# A nanobody against a Flavobacterium RNA methyltransferase

A proline lies at the end of a strand in the target, an RNA methyltransferase from Flavobacterium, between a helix followed by an acidic loop and a second loop rich in prolines. This is the surface the nanobody faces. All structures and outcomes described here come from computation, and none from experiment.

Target, possibly a single domain of the enzyme: MPFDENNAQRIRTFLQHKEADFFEKKMFGGLVFMVDEKLCCGTRIDKKVGENLLLCRIDDKTYAEALERDDILPMPNAERPMKNYIFITENGWKRNQDLEFWLQKCLDFNPQAKSSKKK

Starting nanobody: QVQLQESGGGLVQAGGSLRLSCAASGRTSDIVTMGWFRQAPGTEREFVAAIFVSDGSAYYADSVKGRFTISIDKAKNTVYLQMNSLKPEDTAVYYCAAKVLEPGAGAKVYWGQGTQVTVSS

Backbone model:
């Protein structure tokens, strides 16, 4: 499953610096980071878009505001509602400040996120 | 660049139906998604529906799910919004939007001029 190792390390380094309890899992055609056993963020090389995408799981307010912005794509719903998930195209996260902004939004939402492992 | 032309707005009674269209022209081969947003006076613009051009996957705001249907004619680069069971709170200016992947620049959003939908009680 394709993802760029340098970009994965950028995410990993941020989560380690924040002392997040995370593990990595291949999912959604790329690599996801599970924080406190809940999907938090991820990355993949997307064949349809032709770019390295950042996947973010974010709160309702951030999601609604993001859909109007450049560099943001919604995640299509194939099996379940995906309304709290966005993909960010390379221009929106190539600078470390932008990456850290989005990853912090993901960490801020993560305590509210629902876990599929509840049972 | 991409230009968007909306049509189909108007006045309709509550419970009625209306169909909006949005035709895209220009460099349409790089459009990733097309969709609809709406804005009522005194409110922020809100998402209504979007569709991925590549596979037709559709996505809806909770407030319109089950009542509105987005579809696409890829040959004409035209999206449609079928609005059924309309309510007075659906009254707004409806804007077509396209997300275009530009080489080296990521996804850029382009907007239509908007079309008024008014639902009378």
């Amino acid at each position: 499953m394709p993802f760029d190792e340098n970009n994965a390390q950028r995410i990993r380094t941020f989560l380690q610096h924040k002392e997040a309890d995370f593990f990595e899992k291949k999912m959604f055609g790329g690599l996801v980071f599970m924080v406190d056993e809940k999907l938090c963020c991820g990355t993949r090389i997307d064949k349809k878009v032709g770019e390295n995408l950042l996947l973010c799981r974010i709160d309702d307010k951030t999601y609604a505001e993001a859909l109007e912005r450049d560099d943001i794509l919604p995640m299509p719903n194939a099996e379940r509602p995906m309304k709290n998930y966005i993909f960010i195209t390379e221009n929106g996260w190539k600078r470390n400040q932008d990456l850290e902004f989005w990853l912090q939004k993901c960490l801020d939402f993560n305590p509210q996120a629902k876990s599929s492992k509840k049972k | 660049q991409v230009q968007l032309q909306e049509s189909g707005g108007g006045l309709v009674q509550a419970g009625g139906s209306l169909r909006l269209s949005c035709a895209a022209s220009g460099r349409t081969s790089d459009i990733v998604t097309m969709g609809w947003f709406r804005q009522a006076p005194g409110t922020e613009r809100e998402f209504v529906a979007a569709i991925f051009v590549s596979d037709g996957s559709a996505y809806y705001a909770d407030s319109v799910k089950g009542r509105f249907t987005i579809s696409i004619d890829k040959a004409k680069n035209t999206v449609y919004l079928q609005m059924n069971s309309l309510k007075p709170e659906d009254t707004a200016v409806y804007y077509c939007a396209a997300k275009v992947l530009e080489p080296g620049a990521g996804a850029k959003v382009y907007w239509g001029q908007g079309t008024q939908v008014t639902v009378s009680s």

Numbering runs sequentially along each chain and follows no antibody scheme. Mutations are always in the binder, and each mutant is built on and compared with the incumbent, the best design so far.

At the start, the binder's framework residues Phe37, Phe47 and Trp111 cover the target's Leu67 and Glu68, and its Arg45 forms a salt bridge with Glu68. CDR2 meets target Tyr63 and Pro74, while CDR3 reaches Val49 and the stretch from Leu67 to Leu73.

## CDR3 and CDR2 across the site

The first mutant pairs L101R and V109I in CDR3, where Leu101 rests on target Val49 and the backbone of Val109 hydrogen-bonds to target Asp70. It is predicted to bind much more weakly, with no reliable placement on the target. A charge may suit Val49 poorly, but the two mutations cannot be separated.

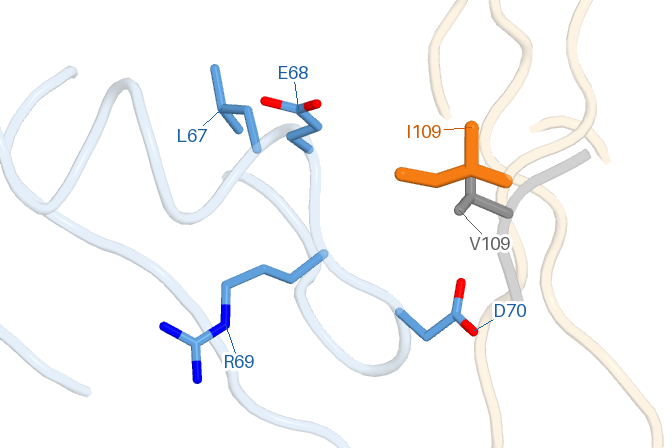
V109I near target Leu67, Glu68, Arg69 and Asp70, with the old side chain gray, the new one orange and the target's residues blue. Here and below, any dashes link polar atoms that lie close in one sampled model; the discussion ignores those that don't recur across predictions.

F52L replaces the CDR2 ring that lies against target Pro74. Predicted binding is weaker. Leu52 touches Pro76 instead, and the binder's Tyr59 leaves target Tyr63 for Pro74 and the backbone of Met75. A flat aromatic face probably fits the proline ring better than a branched chain does.

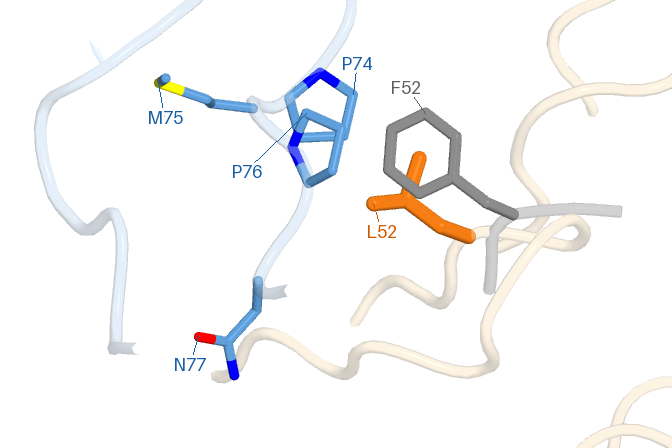
F52L beside target Pro74, Met75, Pro76 and Asn77.

F52S, L101I and K108R together alter the contacts with target Pro74 and Val49, along with a CDR3 lysine that only grazes Asp70. The mutant is expected to bind far more weakly, and its position on the target is uncertain. Losing the ring at 52 may contribute, though no mutation is isolated.

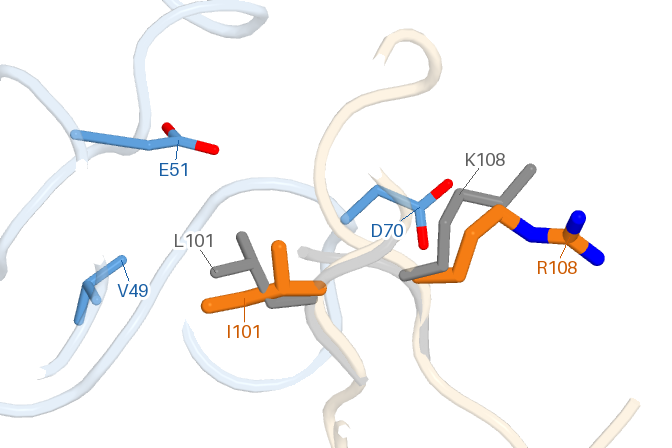
L101I and K108R laid onto the incumbent's pose, with target Val49, Glu51 and Asp70.

Y59F removes the hydroxyl from the CDR2 tyrosine against target Tyr63, and A105W enlarges a CDR3 alanine that has no lasting contact. The prediction is much weaker binding, without a dependable complex. Either the missing hydroxyl or the added bulk could be responsible.

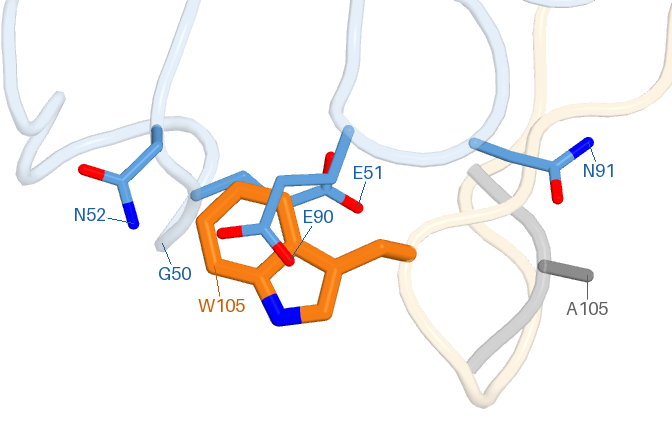
A105W superposed on the incumbent's pose, near target Gly50, Glu51 and Asn91.

Next come F52I, K99D and L101I. Phe52 and Leu101 touch target Pro74 and Val49, while CDR3's Lys99 lies against Ile72 and hydrogen-bonds to the backbone of Leu67, Arg69 and Ile72. This mutant is predicted to bind far more weakly and finds no clear pose. Aspartate cannot donate hydrogen bonds to backbone carbonyls as lysine does, and it brings negative charge to an acidic region, making K99D a plausible but unproven cause.

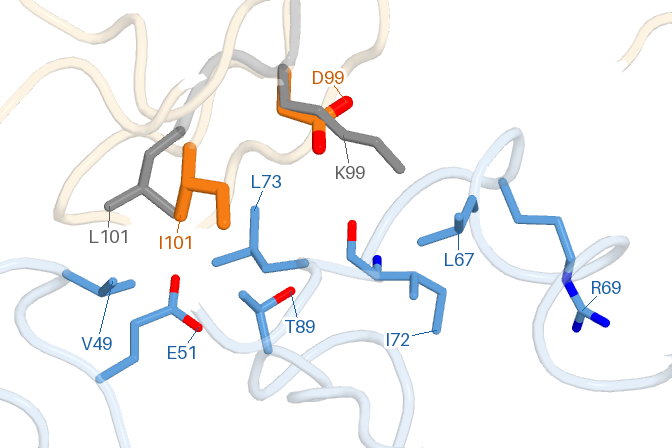
K99D and L101I laid onto the incumbent's pose, with target Val49, Leu67, Arg69 and Ile72.

K108G alone removes the lysine side chain that brushes target Asp70. Computed binding is much weaker, and no trustworthy pose emerges. So faint a contact does not explain this; glycine may loosen CDR3, or the positive charge may help at a distance.

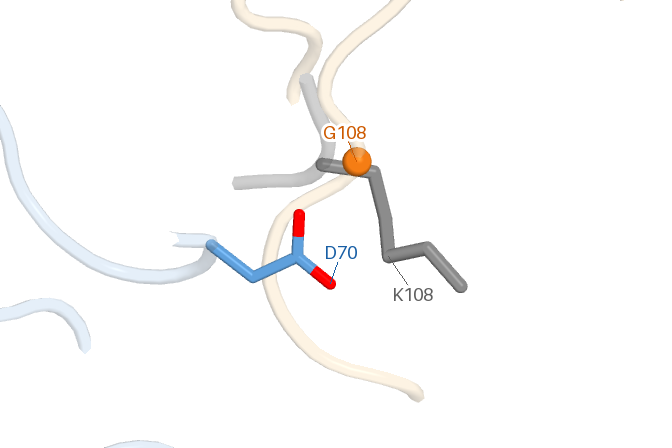
K108G superposed on the incumbent's pose, near target Asp70.

## The strand at Leu73 and Pro74

F52W enlarges the ring on target Pro74, and E102R reverses the charge of a CDR3 residue with no consistent contact. The pair is predicted to bind more tightly and becomes the incumbent. Trp52 lies against target Leu73 and Pro76 and hydrogen-bonds to the Pro74 backbone, while Arg102 just reaches Glu51. The binder's Tyr59 again moves from Tyr63 to Pro74 and Met75. The new hydrogen bond and a better charge match may both help.

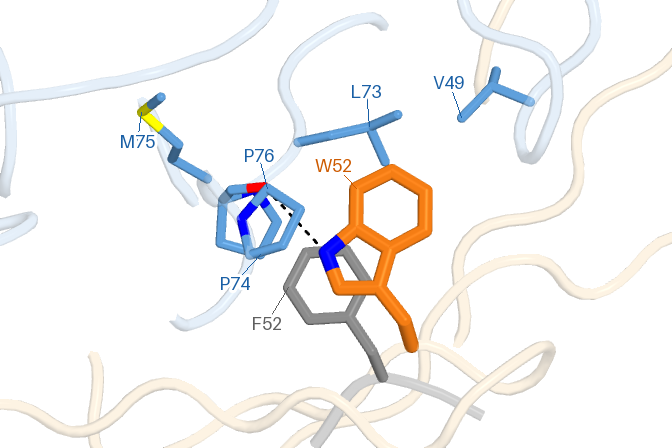
F52W among target Val49, Leu73, Pro74, Met75 and Pro76.

W52Y then exchanges that tryptophan, with its contacts to target Leu73, Pro74 and Pro76, for tyrosine. Predicted binding tightens, and Tyr52 is carried forward with Arg102. The tyrosine keeps the hydrogen bond to the Pro74 backbone and sits against both prolines, while the binder's Val32 takes up Leu73. The smaller ring seems to fit better while still supplying a donor.

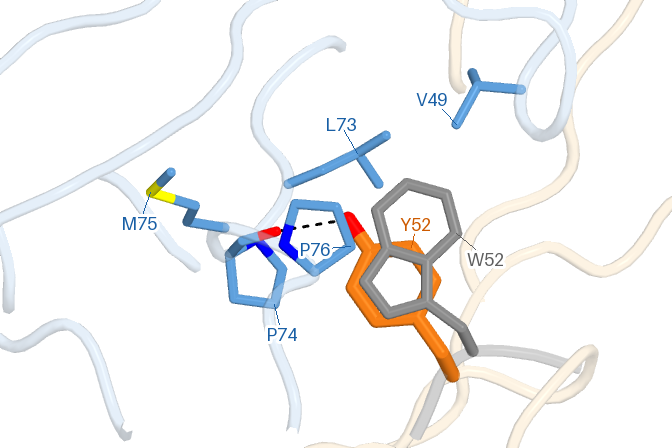
W52Y with target Val49, Leu73, Pro74, Met75 and Pro76.

In CDR1, T33V swaps a hydroxyl for a methyl on a residue that skims target Leu73 and Pro74. The mutant is predicted to bind about as tightly as the incumbent, so Thr33 stays. Val33 settles on Pro74, and the binder's Pro103 and Ala107 gain contact with Val49 and Leu73. However, Val32 leaves Leu73 and Ala107 loses its backbone hydrogen bond to target Asp71, so gains and losses may cancel.

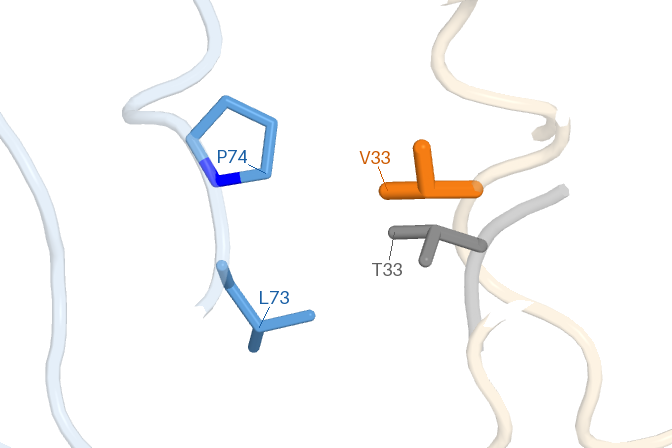
T33V beside target Leu73 and Pro74.

Y52F removes only the hydroxyl from the ring that spans target Pro74 and Pro76 and bonds to the Pro74 backbone. It is predicted to bind more weakly. The hydrogen bond disappears and the pose shifts, leaving Phe52 against Pro74 and Pro81, while the binder's Val32 and Tyr59 lose Leu73 and Pro74. The hydroxyl appears to help hold CDR2 in register.

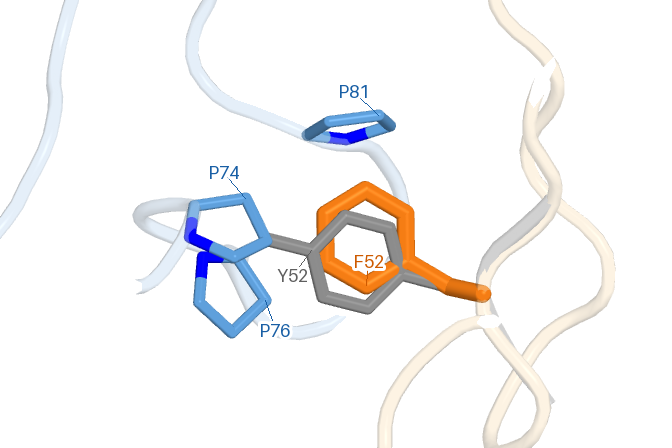
Y52F with the old binder laid onto the new pose, near target Pro74, Pro76 and Pro81.

## Val49, Asn91 and the acidic loop

A58T in CDR2 comes with P103R and A105V in CDR3. Ala58 and Pro103 have no stable contacts, and Ala105 only grazes target Asp71 and Asn91. The mutant is predicted to bind more tightly, and all three mutations enter the incumbent. Arg103 lies along target Val49, the Val105 backbone hydrogen-bonds to Asn91, and Thr58 brushes Pro81. The binder's Ser57 gains bonds to the backbone of Asn77 and Ala78, though a few other contacts lapse. Both loops may be better seated, but this mutant cannot apportion the credit.

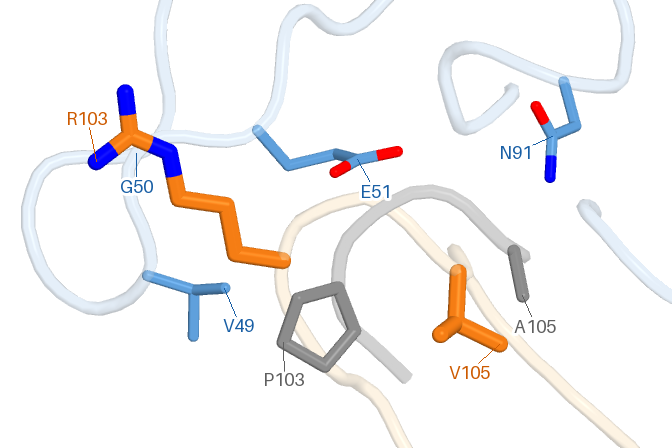
A105V and P103R near target Val49, Gly50, Glu51 and Asn91.

T33I and V109R enlarge the threonine now resting on target Pro74 and the valine whose backbone bonds to Asp70. Much weaker binding is predicted. Ile33 touches Leu73 and Pro74, and Arg109 forms a salt bridge with Asp70 and bonds to the backbone of Glu68 and Arg69. Yet the binder's Arg45 loses its salt bridge to Glu68, Phe37 leaves Leu67, and Lys99 no longer bonds to the Leu67 backbone. The new contacts seem to come at the cost of more valuable ones.

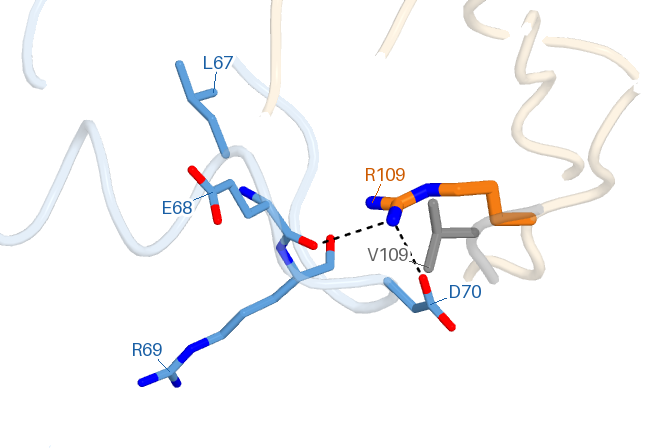
V109R beside target Leu67, Glu68, Arg69 and Asp70.

A107G deletes a CDR3 methyl that lies against target Asp71 and Leu73, at a residue whose backbone bonds to Asp71 and Thr89. The mutant is expected to bind far more weakly. Gly107 still bonds to both partners, but the packing is gone, and the binder's Ser57 loses its bond to Ala78. The methyl probably fills a small space and steadies the loop.

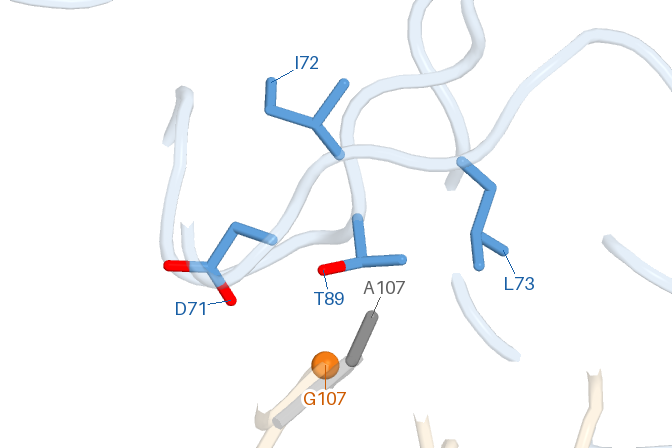
A107G with target Asp71, Ile72, Leu73 and Thr89.

L101D puts a carboxylate in place of the leucine on target Val49. Predicted binding is much weaker, with no credible pose. A short, charged side chain likely suits this nonpolar spot poorly, and nearby target Glu51 may repel it.

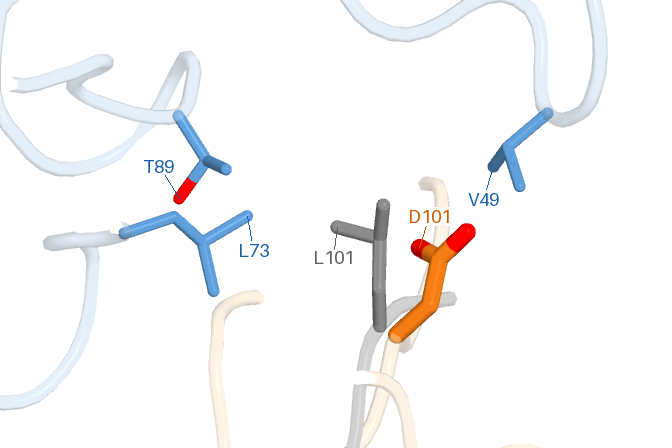
L101D laid onto the incumbent's pose, with target Val49, Leu73 and Thr89.

## The proline-rich loop and the flanks of the site

Y52F, T58A and R103P restore three starting residues. In the incumbent, Tyr52 bonds to the target's Pro74 backbone, Thr58 grazes Pro81 and Arg103 lies on Val49. This combination is predicted to bind much more weakly. Phe52 keeps both prolines without the hydrogen bond, Ala58 still grazes Pro81, and Pro103 hardly reaches Val49. The binder's Gly104 and Val105 lose their backbone bonds to Glu51 and Asn91, suggesting that proline reshapes CDR3.

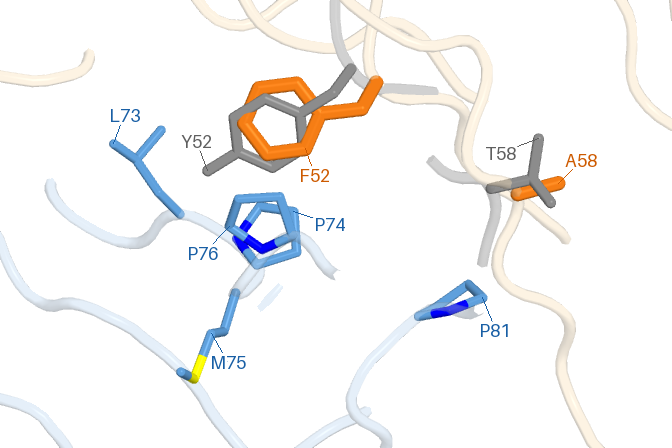
Y52F and T58A near target Leu73, Pro74, Pro76 and Pro81.

Y52F and R103P alter the same contacts with target Pro74 and Val49 while keeping Thr58. Again the prediction is far weaker binding. Phe52 sits on Pro74 and Pro81, Pro103 only skims Lys48 and Val49, and the binder's Ser57 lets go of Asn77 and Ala78. Thr58 apparently cannot make up for these two mutations.

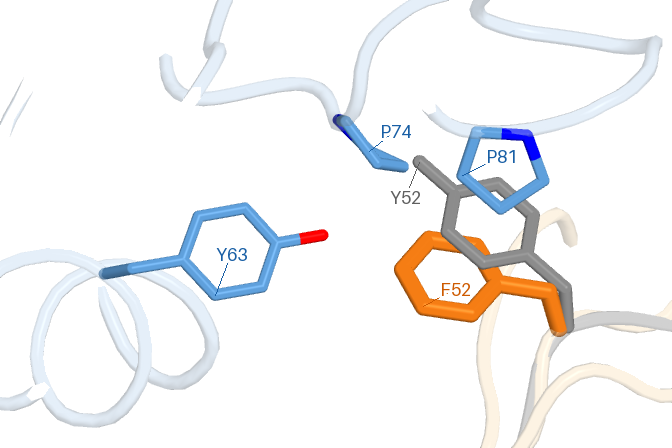
Y52F with the old binder superposed on the new pose, near target Tyr63, Pro74 and Pro81.

Y52F alone now removes the hydroxyl that bonds to target Pro74, with Arg103 in place. The mutant is predicted to bind more weakly, though less severely so than with R103P added. Phe52 touches Pro74, Met75 and Pro76, but the binder's Ser57 and Tyr59 lose their bonds to the backbone of Asn77, Ala78 and Met75. The hydroxyl seems to support its neighbors' hydrogen bonds, and the comparison implies that Arg103 contributes too.

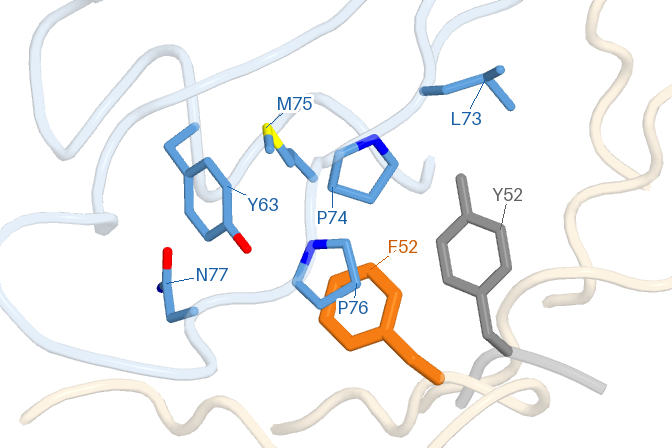
Y52F among target Leu73, Pro74, Met75, Pro76 and Asn77.

Y52F is next joined by S57G and V105A, at residues that hydrogen-bond to the target's Asn77 and Ala78 backbone and to Asn91, respectively. Predicted binding is weaker. Phe52 again lies on Pro74, Met75 and Pro76, while Gly57 merely brushes Asn77 and Ala105 brushes Glu51. The loss resembles that of Y52F alone, so Ser57 and Val105 may add little once the hydroxyl is absent.

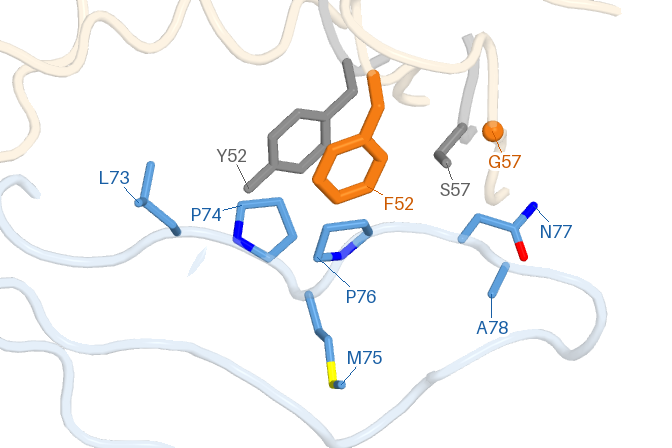
Y52F and S57G beside target Pro74, Pro76, Asn77 and Ala78.

T33S and Y52L shrink two residues that rest on target Pro74, one of which also bonds to its backbone. The mutant is predicted to bind much more weakly. Ser33 makes no lasting contact, and Leu52 touches Pro74 and Pro76 without a hydrogen bond. The binder's Asp62 also loses a salt bridge to target Lys83. Thinner cover over Pro74 is a likely cause, though neither mutation is isolated.

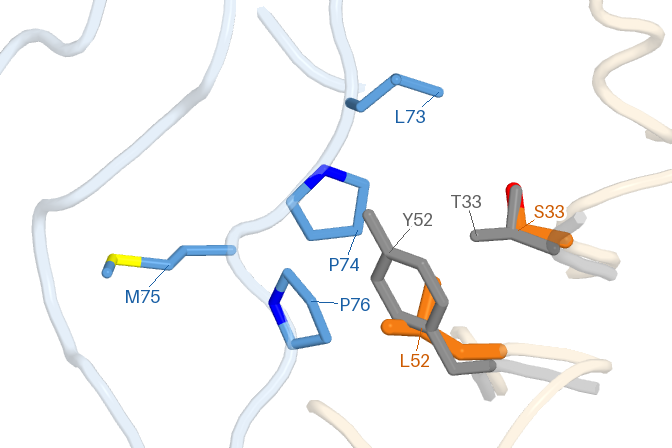
Y52L and T33S with target Leu73, Pro74, Met75 and Pro76.

## The whole interface

The best design carries F52Y, A58T, E102R, P103R and A105V. It is predicted to bind much more tightly than the starting nanobody, in a confidently modelled complex.

Final nanobody: QVQLQESGGGLVQAGGSLRLSCAASGRTSDIVTMGWFRQAPGTEREFVAAIYVSDGSTYYADSVKGRFTISIDKAKNTVYLQMNSLKPEDTAVYYCAAKVLRRGVGAKVYWGQGTQVTVSS

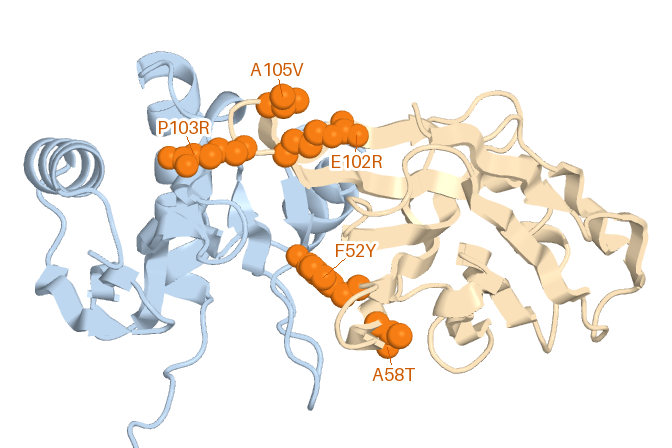
The whole final complex, with the target pale blue, the binder pale orange and the side chains that differ from the start as orange spheres.

The predictions favor an aromatic ring with a hydrogen-bond donor at binder position 52, best supplied by tyrosine, against target Pro74 and Pro76. Beside it, threonine or valine at 33 covers Pro74, and Ser57 and Tyr59 bond to the backbone of the following loop. In CDR3 they favor nonpolar Leu101 and arginine over proline at 103, both against Val49, along with Ala107's methyl against Asp71 and Leu73 and a lysine at 108. Lys99 holds the target backbone around the acidic loop, and framework residues Phe37, Arg45, Phe47 and Trp111 hold Leu67 and Glu68, although none of these is tested alone. The separate value of Thr58, Arg102 and Val105 also remains open.

The predictions argue against phenylalanine or leucine at 52, aspartate at 101 and glycine at 107 or 108. They also caution against larger side chains at 33 and 109 together, where a new salt bridge comes with a weaker predicted hold on the target.